Client: My target is an ESAT-6-like protein from Eubacteriales: MSEEILVNYDEFSKAITSISNIVSSFESIQSNITNVNNSLKESWHGKSSDAFFKESENILTTFTEYIEGLSILGNDLNTTMSSFAEADSNVSDAIIKVAQG

My starting design is an antibody Fv, numbered sequentially along each chain: VH: QVQLVQSGAEVKKPGSSVKVSCKASGYIFEFQRISWVRQAPGQGLEYLGIIDPSIGVANYNEKFKGRVTITADKSTSTAYMELSSLRSEDTAVYYCARGLLISSRSRRNGDVWGQGTMVTVSS VL: DVVMTQSPLSLPVTLGQPASISCRSSQSLLGSNGNTYLYWFQQRPGQSPRRLIYKASNRDSGVPDRFSGSGSGTDFTLKISRVEAEDVGVYYCMQQTYNSITFGQGTKLEIK

The two are predicted to dock like this:
């Protein structure tokens, strides 16, 4: 078996897992902010609250954009691994077999 | 060659649960998130949630609070969606999909959908 | 919750003629980076959905150039410049904000 195949898979897998953990953390922050906003909207009204919720929505949108950027980076890493595997058909077969079991 | 193959149609009684499977092939299962979407008769598509198989973390549409559970089994490359406390309005075709929420820049990937699983809830 | 409203819900079209489908969101889909988080899907009879357009105006790979998306803020349009027989089906708009995703009701395109 090629040690290069196992090392490359392991390094890409670690990178994908790291990106996944960061995305999960950002989604948790979004959920927490949303819950706080929903709770506040029950009892806080007026021009000041309207301005607050607009700014809060902007923050939530910004987190969505970070999550998308990180997800695109994860997809780019996956695509890079697949392209590398296609250029070396033996590496590609080994990676697919290990990943699928 | 990328495929998502779902389990067969089910008929359920109100108050019961249903678990739909989605078996992936032709790609590295843990590298892509799987979304679940349903389509009730005469209505549009409705998002249920998503799972990241690499870390086993799911996120859900708030509408389904406590009724939906999404899991993944990396050893069988299979995602699952379980919906509990079924009501007649849960009658729908349930789809799994890869690539629904991600990426305008995938080299070989648009979205990939399962064939759908009809779940009928009736007494 | 972001409500997506499509019109028309039924769209009979003569083969070879243009078609236009509208989608309106209850709040702006414009992100601070200038991207608009609006997507179009096609569902042919008896098939699963397929994404056609991402981020309001970008065609997915393999989507014919007779499909185009446009719009800004809250008002969006999917256009088919020349309807072909294979275009029969239901068309959905979709938005993605935070962890929330909502679809429009669908527009059924038929050849008259």
């Amino acid at each position: 078996m090629s040690e290069e195949i196992l090392v490359n898979y392991d390094e890409f897998s670690k990178a994908i897992t790291s990106i996944s953990n960061i995305v999960s953390s950002f989604e948790s922050i979004q959920s927490n902010i949303t819950n706080v906003n929903n709770s506040l909207k029950e009892s806080w009204h007026g021009k000041s609250s309207d301005a607050f919720f607009k700014e809060s929505e902007n923050i939530l949108t910004t987190f969505t954009e970070y999550i998308e950027g990180l997800s695109i980076l994860g997809n780019d890493l996956n695509t890079t691994m697949s392209s590398f595997a296609e250029a070396d058909s033996n590496v590609s077969d080994a990676i697919i077999k290990v990943a699928q079991g | 060659q990328v495929q998502l193959v779902q389990s067969g149609a089910e008929v359920k009684k109100p108050g019961s649960s249903v678990k739909v499977s989605c078996k992936a092939s032709g790609y590295i299962f843990e590298f892509q998130r799987i979304s679940w979407v349903r389509q009730a008769p005469g209505q549009g598509l409705e998002y249920l949630g998503i799972i990241d198989p690499s870390i086993g973390v799911a996120n859900y549409n708030e509408k389904f609070k406590g009724r939906v559970t999404i899991t993944a089994d990396k050893s069988t490359s299979t995602a699952y969606m379980e919906l509990s406390s079924l009501r007649s309005e849960d009658t729908a075709v349930y789809y799994c999909a890869r690539g629904l929420l991600i990426s305008s820049r995938s080299r070989r990937n648009g979205d990939v959908w399962g064939q759908g699983t009809m779940v009928t809830v009736s007494s | 919750d972001v409500v997506m409203t499509q019109s028309p819900l039924s769209l009979p079209v003569t083969l070879g003629q243009p078609a236009s489908i509208s989608c309106r969101s209850s709040q702006s889909l414009l992100g601070s980076n200038g991207n608009t988080y609006l997507y179009w899907f096609q569902q042919r009879p008896g098939q699963s959905p397929r994404r056609l357009i991402y981020k309001a105006s970008n065609r997915d790979s393999g989507v014919p150039d007779r499909f185009s998306g446009s719009g800004s803020g809250t008002d969006f349009t999917l256009k088919i410049s020349r309807v072909e027989a294979e275009d029969v089906g239901v068309y959905y708009c979709m938005q993605q904000t935070y962890n929330s995703i909502t679809f429009g009701q669908g527009t059924k395109l038929e050849i008259k």

How does it sit?

Consultant: Every structure and outcome here is computed rather than measured. The Fv lies against the target's helices. VH Ile28 and Phe31 rest on target Met81, VH Asp52 and Ser54 hydrogen-bond to target Ser20, and VL Ser32 and Asn33 to target Glu65. Salt bridges join VH Arg33, VH Arg105 and VL Lys55 to target Glu27, Asp76 and Glu68, respectively.

Client: VH Ser103, in CDR-H3, grazes target Asn75. What does Ser103→Asn do?

Consultant: Predicted binding is about the same, so the start remains the running best. The asparagine only brushes target Ser71, apparently trading one marginal contact for another.

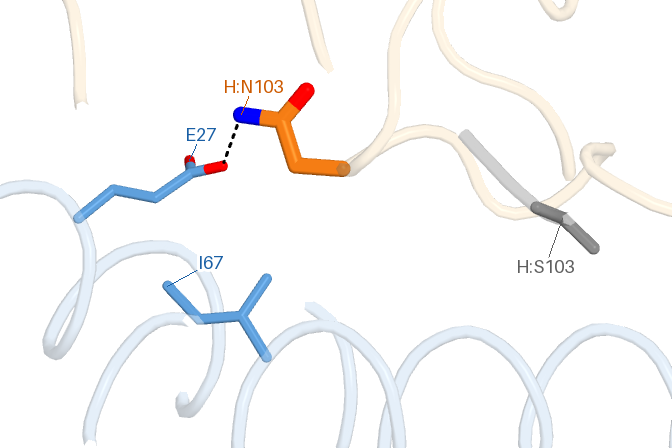
VH Ser103→Asn is shown near target Glu27 and Ile67, with the old binder laid onto the new pose, the old side chain gray, the new one orange and target residues blue. Throughout, dashed lines are the polar contacts of just the one model drawn; only those that persist from model to model count as bonds in the text.

Client: And VL Lys55→Asn, in CDR-L2, where the lysine pairs with target Glu68?

Consultant: That swap is predicted to weaken binding and is dropped. The mutant has no reliable pose to inspect, but a short, neutral amide cannot form the salt bridge, which is the likely cost.

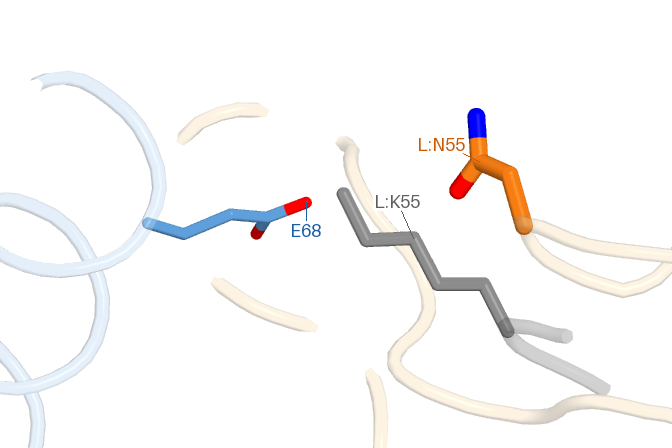
VL Lys55→Asn is shown with target Glu68.

Client: VH Arg33, in CDR-H1, pairs with target Glu27. How does Arg33→Asn fare?

Consultant: The calculation disfavors it, so arginine stays. The mutant's placement is uncertain; presumably the glutamate needs a partner with more reach and a positive charge.

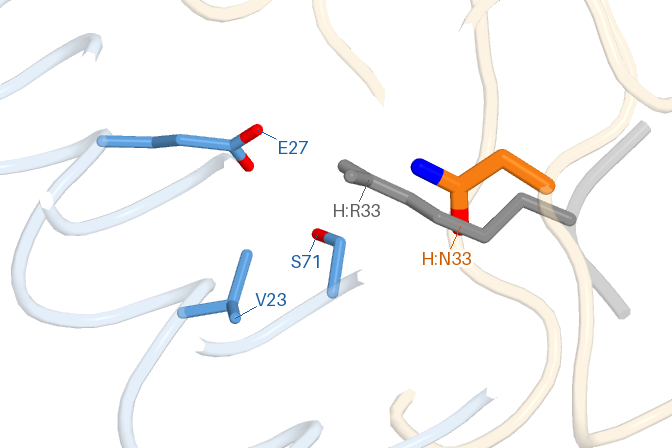
VH Arg33→Asn is laid onto the earlier pose beside target Val23, Glu27 and Ser71.

Client: What about VL Lys55→His, at the salt bridge to target Glu68?

Consultant: It is predicted to weaken binding, and no trustworthy pose emerges. Histidine, like asparagine, is shorter than lysine, and it is mostly uncharged at neutral pH, so both mutants probably miss the same ion pair. Lysine is kept.

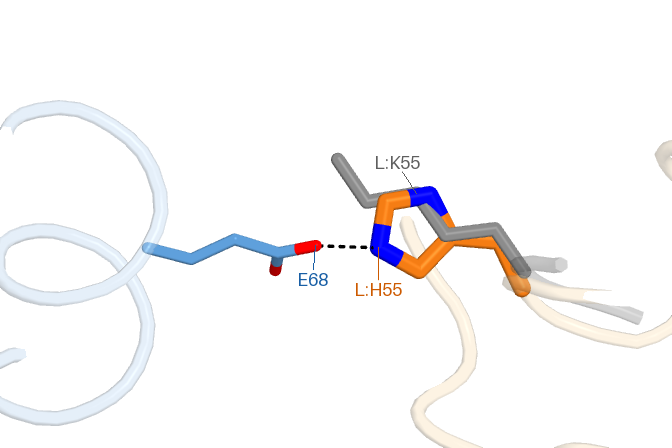
VL Lys55→His is shown with target Glu68.

Client: VH Ile102, in CDR-H3, skims target Ser71. What comes of Ile102→Leu?

Consultant: The calculation is indifferent, and the running best stands. Leucine settles against target Ser71 and Asn75, but a hydrocarbon side chain may gain little from such polar neighbours.

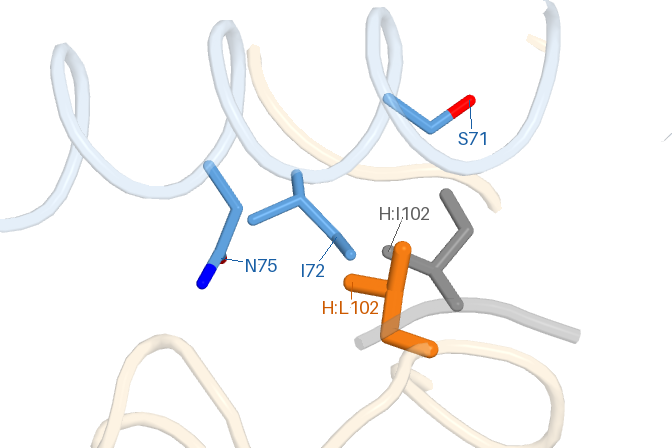
VH Ile102→Leu is shown with target Ser71, Ile72 and Asn75.

Client: VL Gln96, in CDR-L3, has no consistent contact with the target. What about Gln96→Arg?

Consultant: This is predicted to strengthen binding and becomes the running best. The arginine only lightly touches target Thr64, Ile67 and Glu68. Elsewhere, VH Ser103 gains a hydrogen bond to target Glu68, while VH Gln32 and Arg108 meet target Asn75 and Thr79, respectively. Positive charge near the glutamate may help, though the benefit could also be indirect.

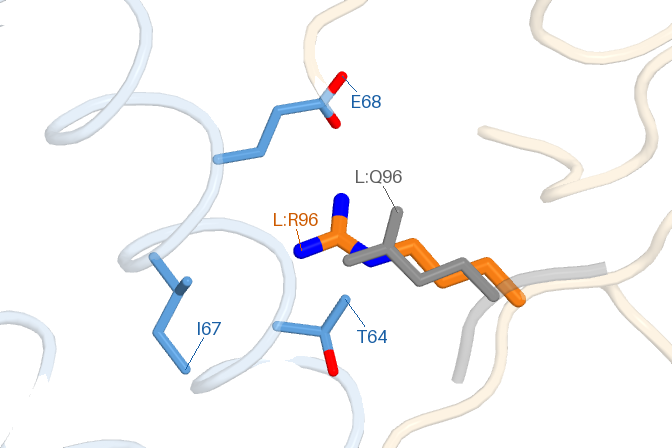
VL Gln96→Arg is shown with target Thr64, Ile67 and Glu68.

Client: With that carried forward, what does VH Phe31→Met do? This CDR-H1 ring lies against target Ser13, Ile16, Asn78 and Met81.

Consultant: It is disfavored by the calculation and set aside. Methionine retains only target Ile16 and Asn78, suggesting that a slim, flexible chain covers this patch less well than a broad ring.

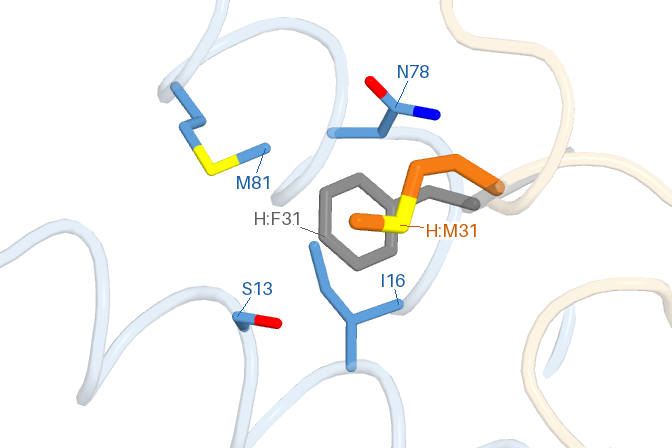
VH Phe31→Met is shown with target Ser13, Ile16, Asn78 and Met81.

Client: VL Tyr98, in CDR-L3, now leans on target Glu57 and Leu60. And Tyr98→Lys?

Consultant: It is predicted to weaken binding, so tyrosine stays. Lysine keeps both contacts and adds a salt bridge to target Glu57 and a backbone hydrogen bond to target Thr64. However, VL Asn33, Asn35 and Tyr37 lose hydrogen bonds to target Glu65, while VL Ser32 and the Asn33 backbone gain them. That rearrangement, or the missing ring, may outweigh the new charge pair.

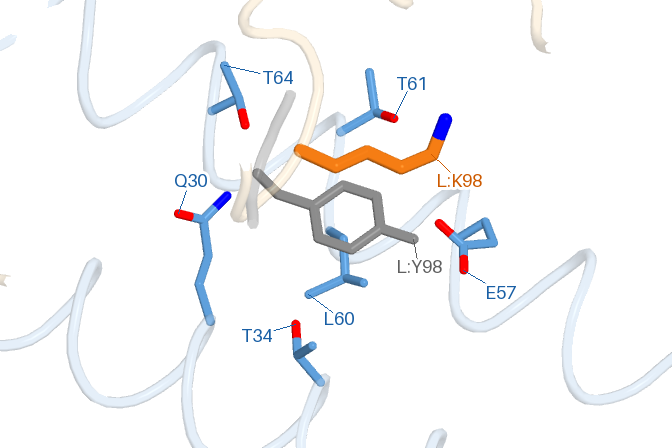
VL Tyr98→Lys is shown with target residues including Glu57, Leu60 and Thr64.

Client: VH Asn109, in CDR-H3, hydrogen-bonds to target Asp76. How about Asn109→Tyr?

Consultant: Predicted binding is essentially unchanged, and the swap is not adopted. Tyrosine hydrogen-bonds to target Asp76 and Thr79 and lies against Asn75 and Thr79, while VL Tyr37 loses its contact with target Thr64. The gains and the loss may cancel.

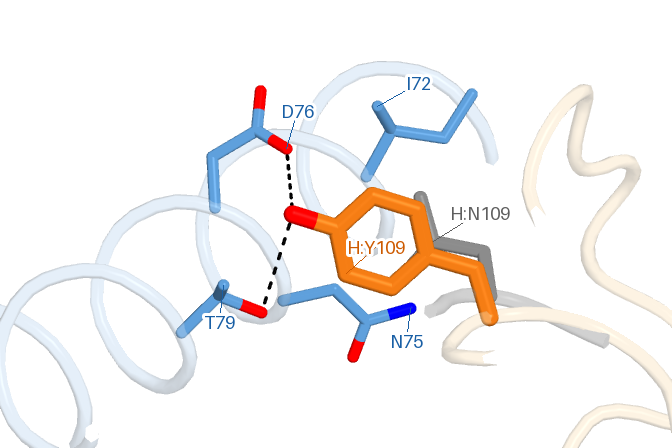
VH Asn109→Tyr is shown with target Ile72, Asn75, Asp76 and Thr79.

Client: VH Ile55, in CDR-H2, sits against target Ser20 and Asn21. What happens with Ile55→Gln?

Consultant: The calculation disfavors it, leaving the running best as it is. Glutamine instead touches and hydrogen-bonds to target Ser24, and the Fv shifts: VH Ile28 moves from target Met81 to Asn75 and Asn78, and VH Phe31 trades target Ser13 and Asn78 for Ile19. The compact isoleucine may help hold the Fv in register along the helix.

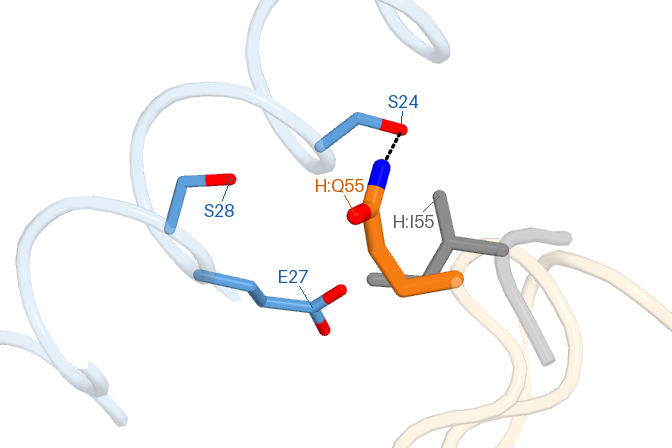
VH Ile55→Gln is shown with target Ser24, Glu27 and Ser28, the old binder laid onto the new pose.

Client: VL Gly31, in CDR-L1, just reaches target Thr61. What about Gly31→His?

Consultant: It is predicted to weaken binding greatly and is discarded. With no dependable pose, the reason is a guess: there may be no room for a ring so near the helix, or the loop may need glycine's backbone freedom.

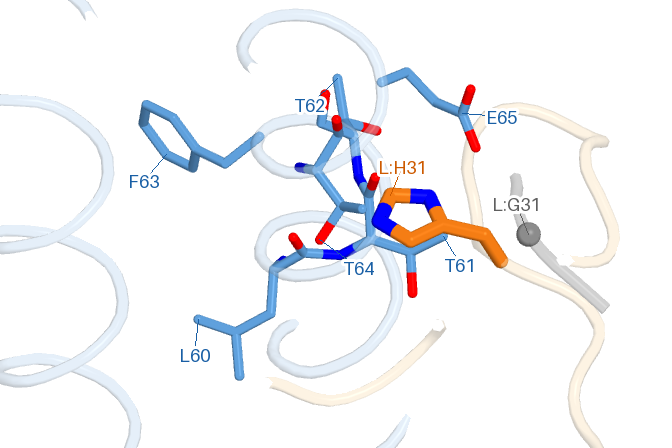
VL Gly31→His is laid onto the earlier pose beside target Leu60 through Glu65.

Client: VH Pro53, in CDR-H2, makes no lasting target contact. How does Pro53→Val fare?

Consultant: It is favored by the calculation and joins VL Arg96 in the running best. Valine makes no lasting contact either, but CDR-H1 rearranges. VH Phe29 now lies on target Met81, Ser82 and Ala85, while VH Ile28 leaves Met81 and VH Phe31 leaves Ser13 and Met81. Removing proline's backbone constraint may let the neighbouring loops settle differently.

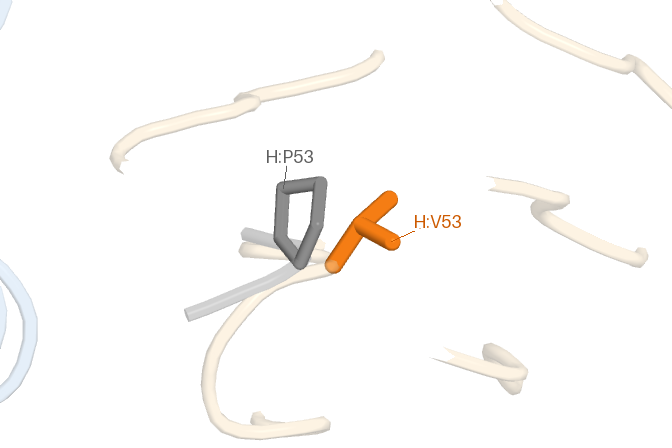
VH Pro53→Val is shown, with no target residue near enough to draw.

Client: In this background, VH Arg33 touches target Val23, hydrogen-bonds to Ser24 and pairs with Glu27. What does Arg33→Asn do here?

Consultant: The calculation strongly disfavors it, so arginine is retained. Asparagine scarcely reaches target Glu27, the pose moves, and VH Phe29 loses its new patch, although VH Ile28 and Phe31 find other contacts. The same swap losing in two backgrounds suggests that this arginine is an anchor.

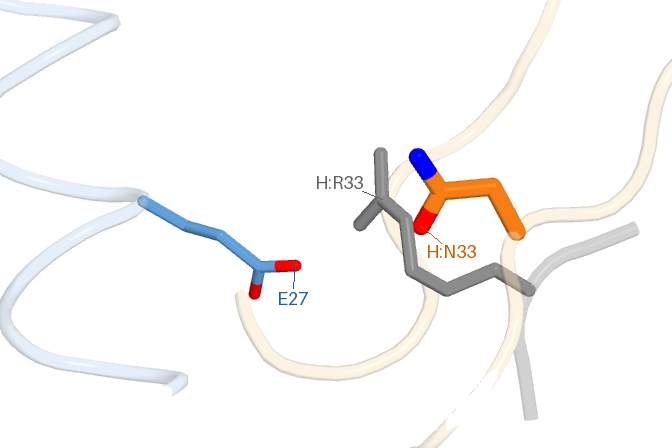
VH Arg33→Asn is shown with target Glu27, the old binder laid onto the new pose.

Client: And VH Ile55→Phe? The isoleucine still rests on target Ser20 and Asn21.

Consultant: That is predicted to weaken binding sharply and is not kept. The ring lands on target Glu27 and Ser28 in a displaced pose. VH Asn109 gains a hydrogen bond to target Asp76, but VH Phe29 loses its patch, and VH Asp52 comes close to target Glu27, negative against negative. Glutamine and phenylalanine both dislodge the Fv, so shape probably matters here beyond hydrophobicity.

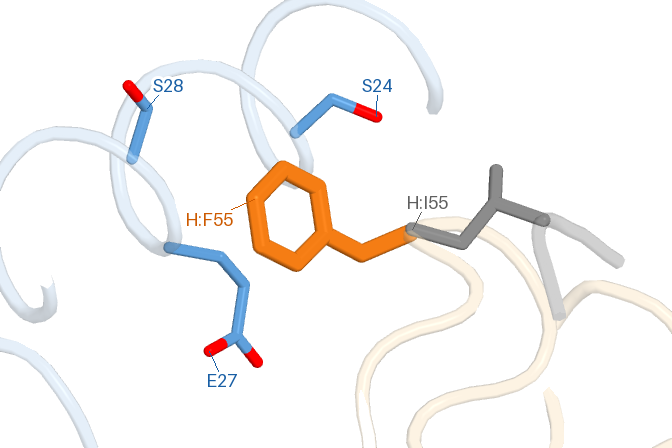
VH Ile55→Phe is shown with target Ser24, Glu27 and Ser28, the old binder laid onto the new pose.

Client: VL Ile101, in CDR-L3, has no stable contact with the target. What about Ile101→Pro?

Consultant: It is predicted to strengthen binding and is carried forward. Proline has no stable contact either. VL Ser32 gains hydrogen bonds to target Thr61, and VL Tyr98 trades target Leu60 for Thr61, which VL Tyr37 gives up. Proline may stiffen the loop in a useful shape, though the contacts alone do not establish why it helps.

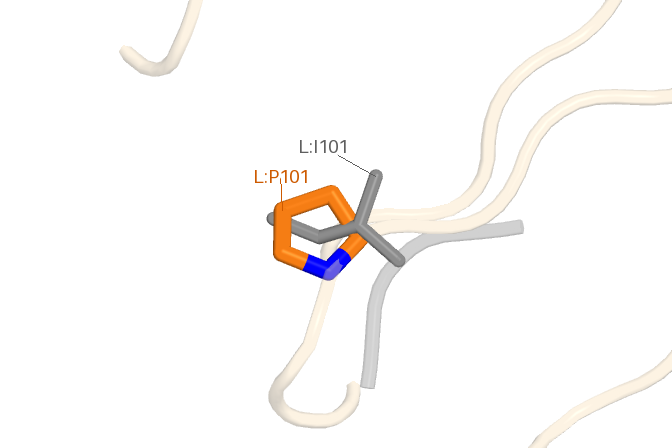
VL Ile101→Pro is shown, with no target residue near enough to draw.

Client: Which design is best overall?

Consultant: VH Pro53→Val + VL Gln96→Arg + VL Ile101→Pro, which the calculation favors far above the start, with a confidently predicted interface: VH: QVQLVQSGAEVKKPGSSVKVSCKASGYIFEFQRISWVRQAPGQGLEYLGIIDVSIGVANYNEKFKGRVTITADKSTSTAYMELSSLRSEDTAVYYCARGLLISSRSRRNGDVWGQGTMVTVSS VL: DVVMTQSPLSLPVTLGQPASISCRSSQSLLGSNGNTYLYWFQQRPGQSPRRLIYKASNRDSGVPDRFSGSGSGTDFTLKISRVEAEDVGVYYCMQRTYNSPTFGQGTKLEIK

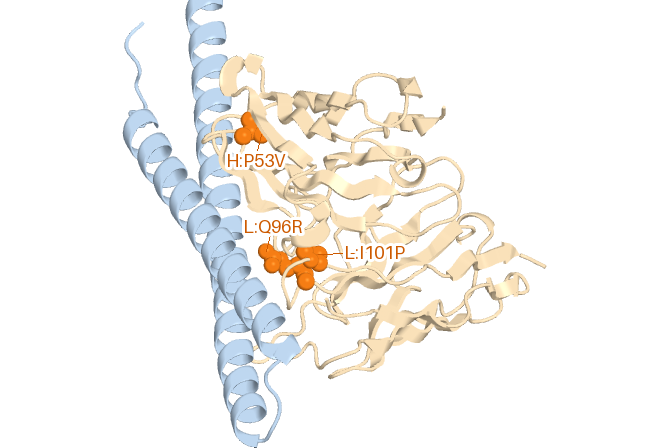
The whole final complex shows the target in pale blue, the binder in pale orange and the side chains that differ from the start as orange spheres.

Client: What does this target want from a binder?

Consultant: The predictions favor a long, positive side chain at VH 33 for target Glu27, an aromatic ring at VH 31 against target Ile16 and Asn78, and a compact, branched hydrophobe at VH 55 against target Ser20 and Asn21. In VL, they favor tyrosine at 98 by target Glu57, and glycine at 31. Lysine at VL 55 is preferred in the starting design, though its salt bridge is not among the final contacts.

Around that core, they favor VL Arg96, VH Val53 and VL Pro101, which touch the target little if at all and may work by adjusting how other residues meet it. They argue against shortening and neutralizing VH Arg33 or VL Lys55, replacing the rings at VH 31 or VL 98 with flexible chains, adding bulk at VL 31, or putting a longer side chain at VH 55. Extra contacts alone, as at VH 102 and 109, bring no predicted gain.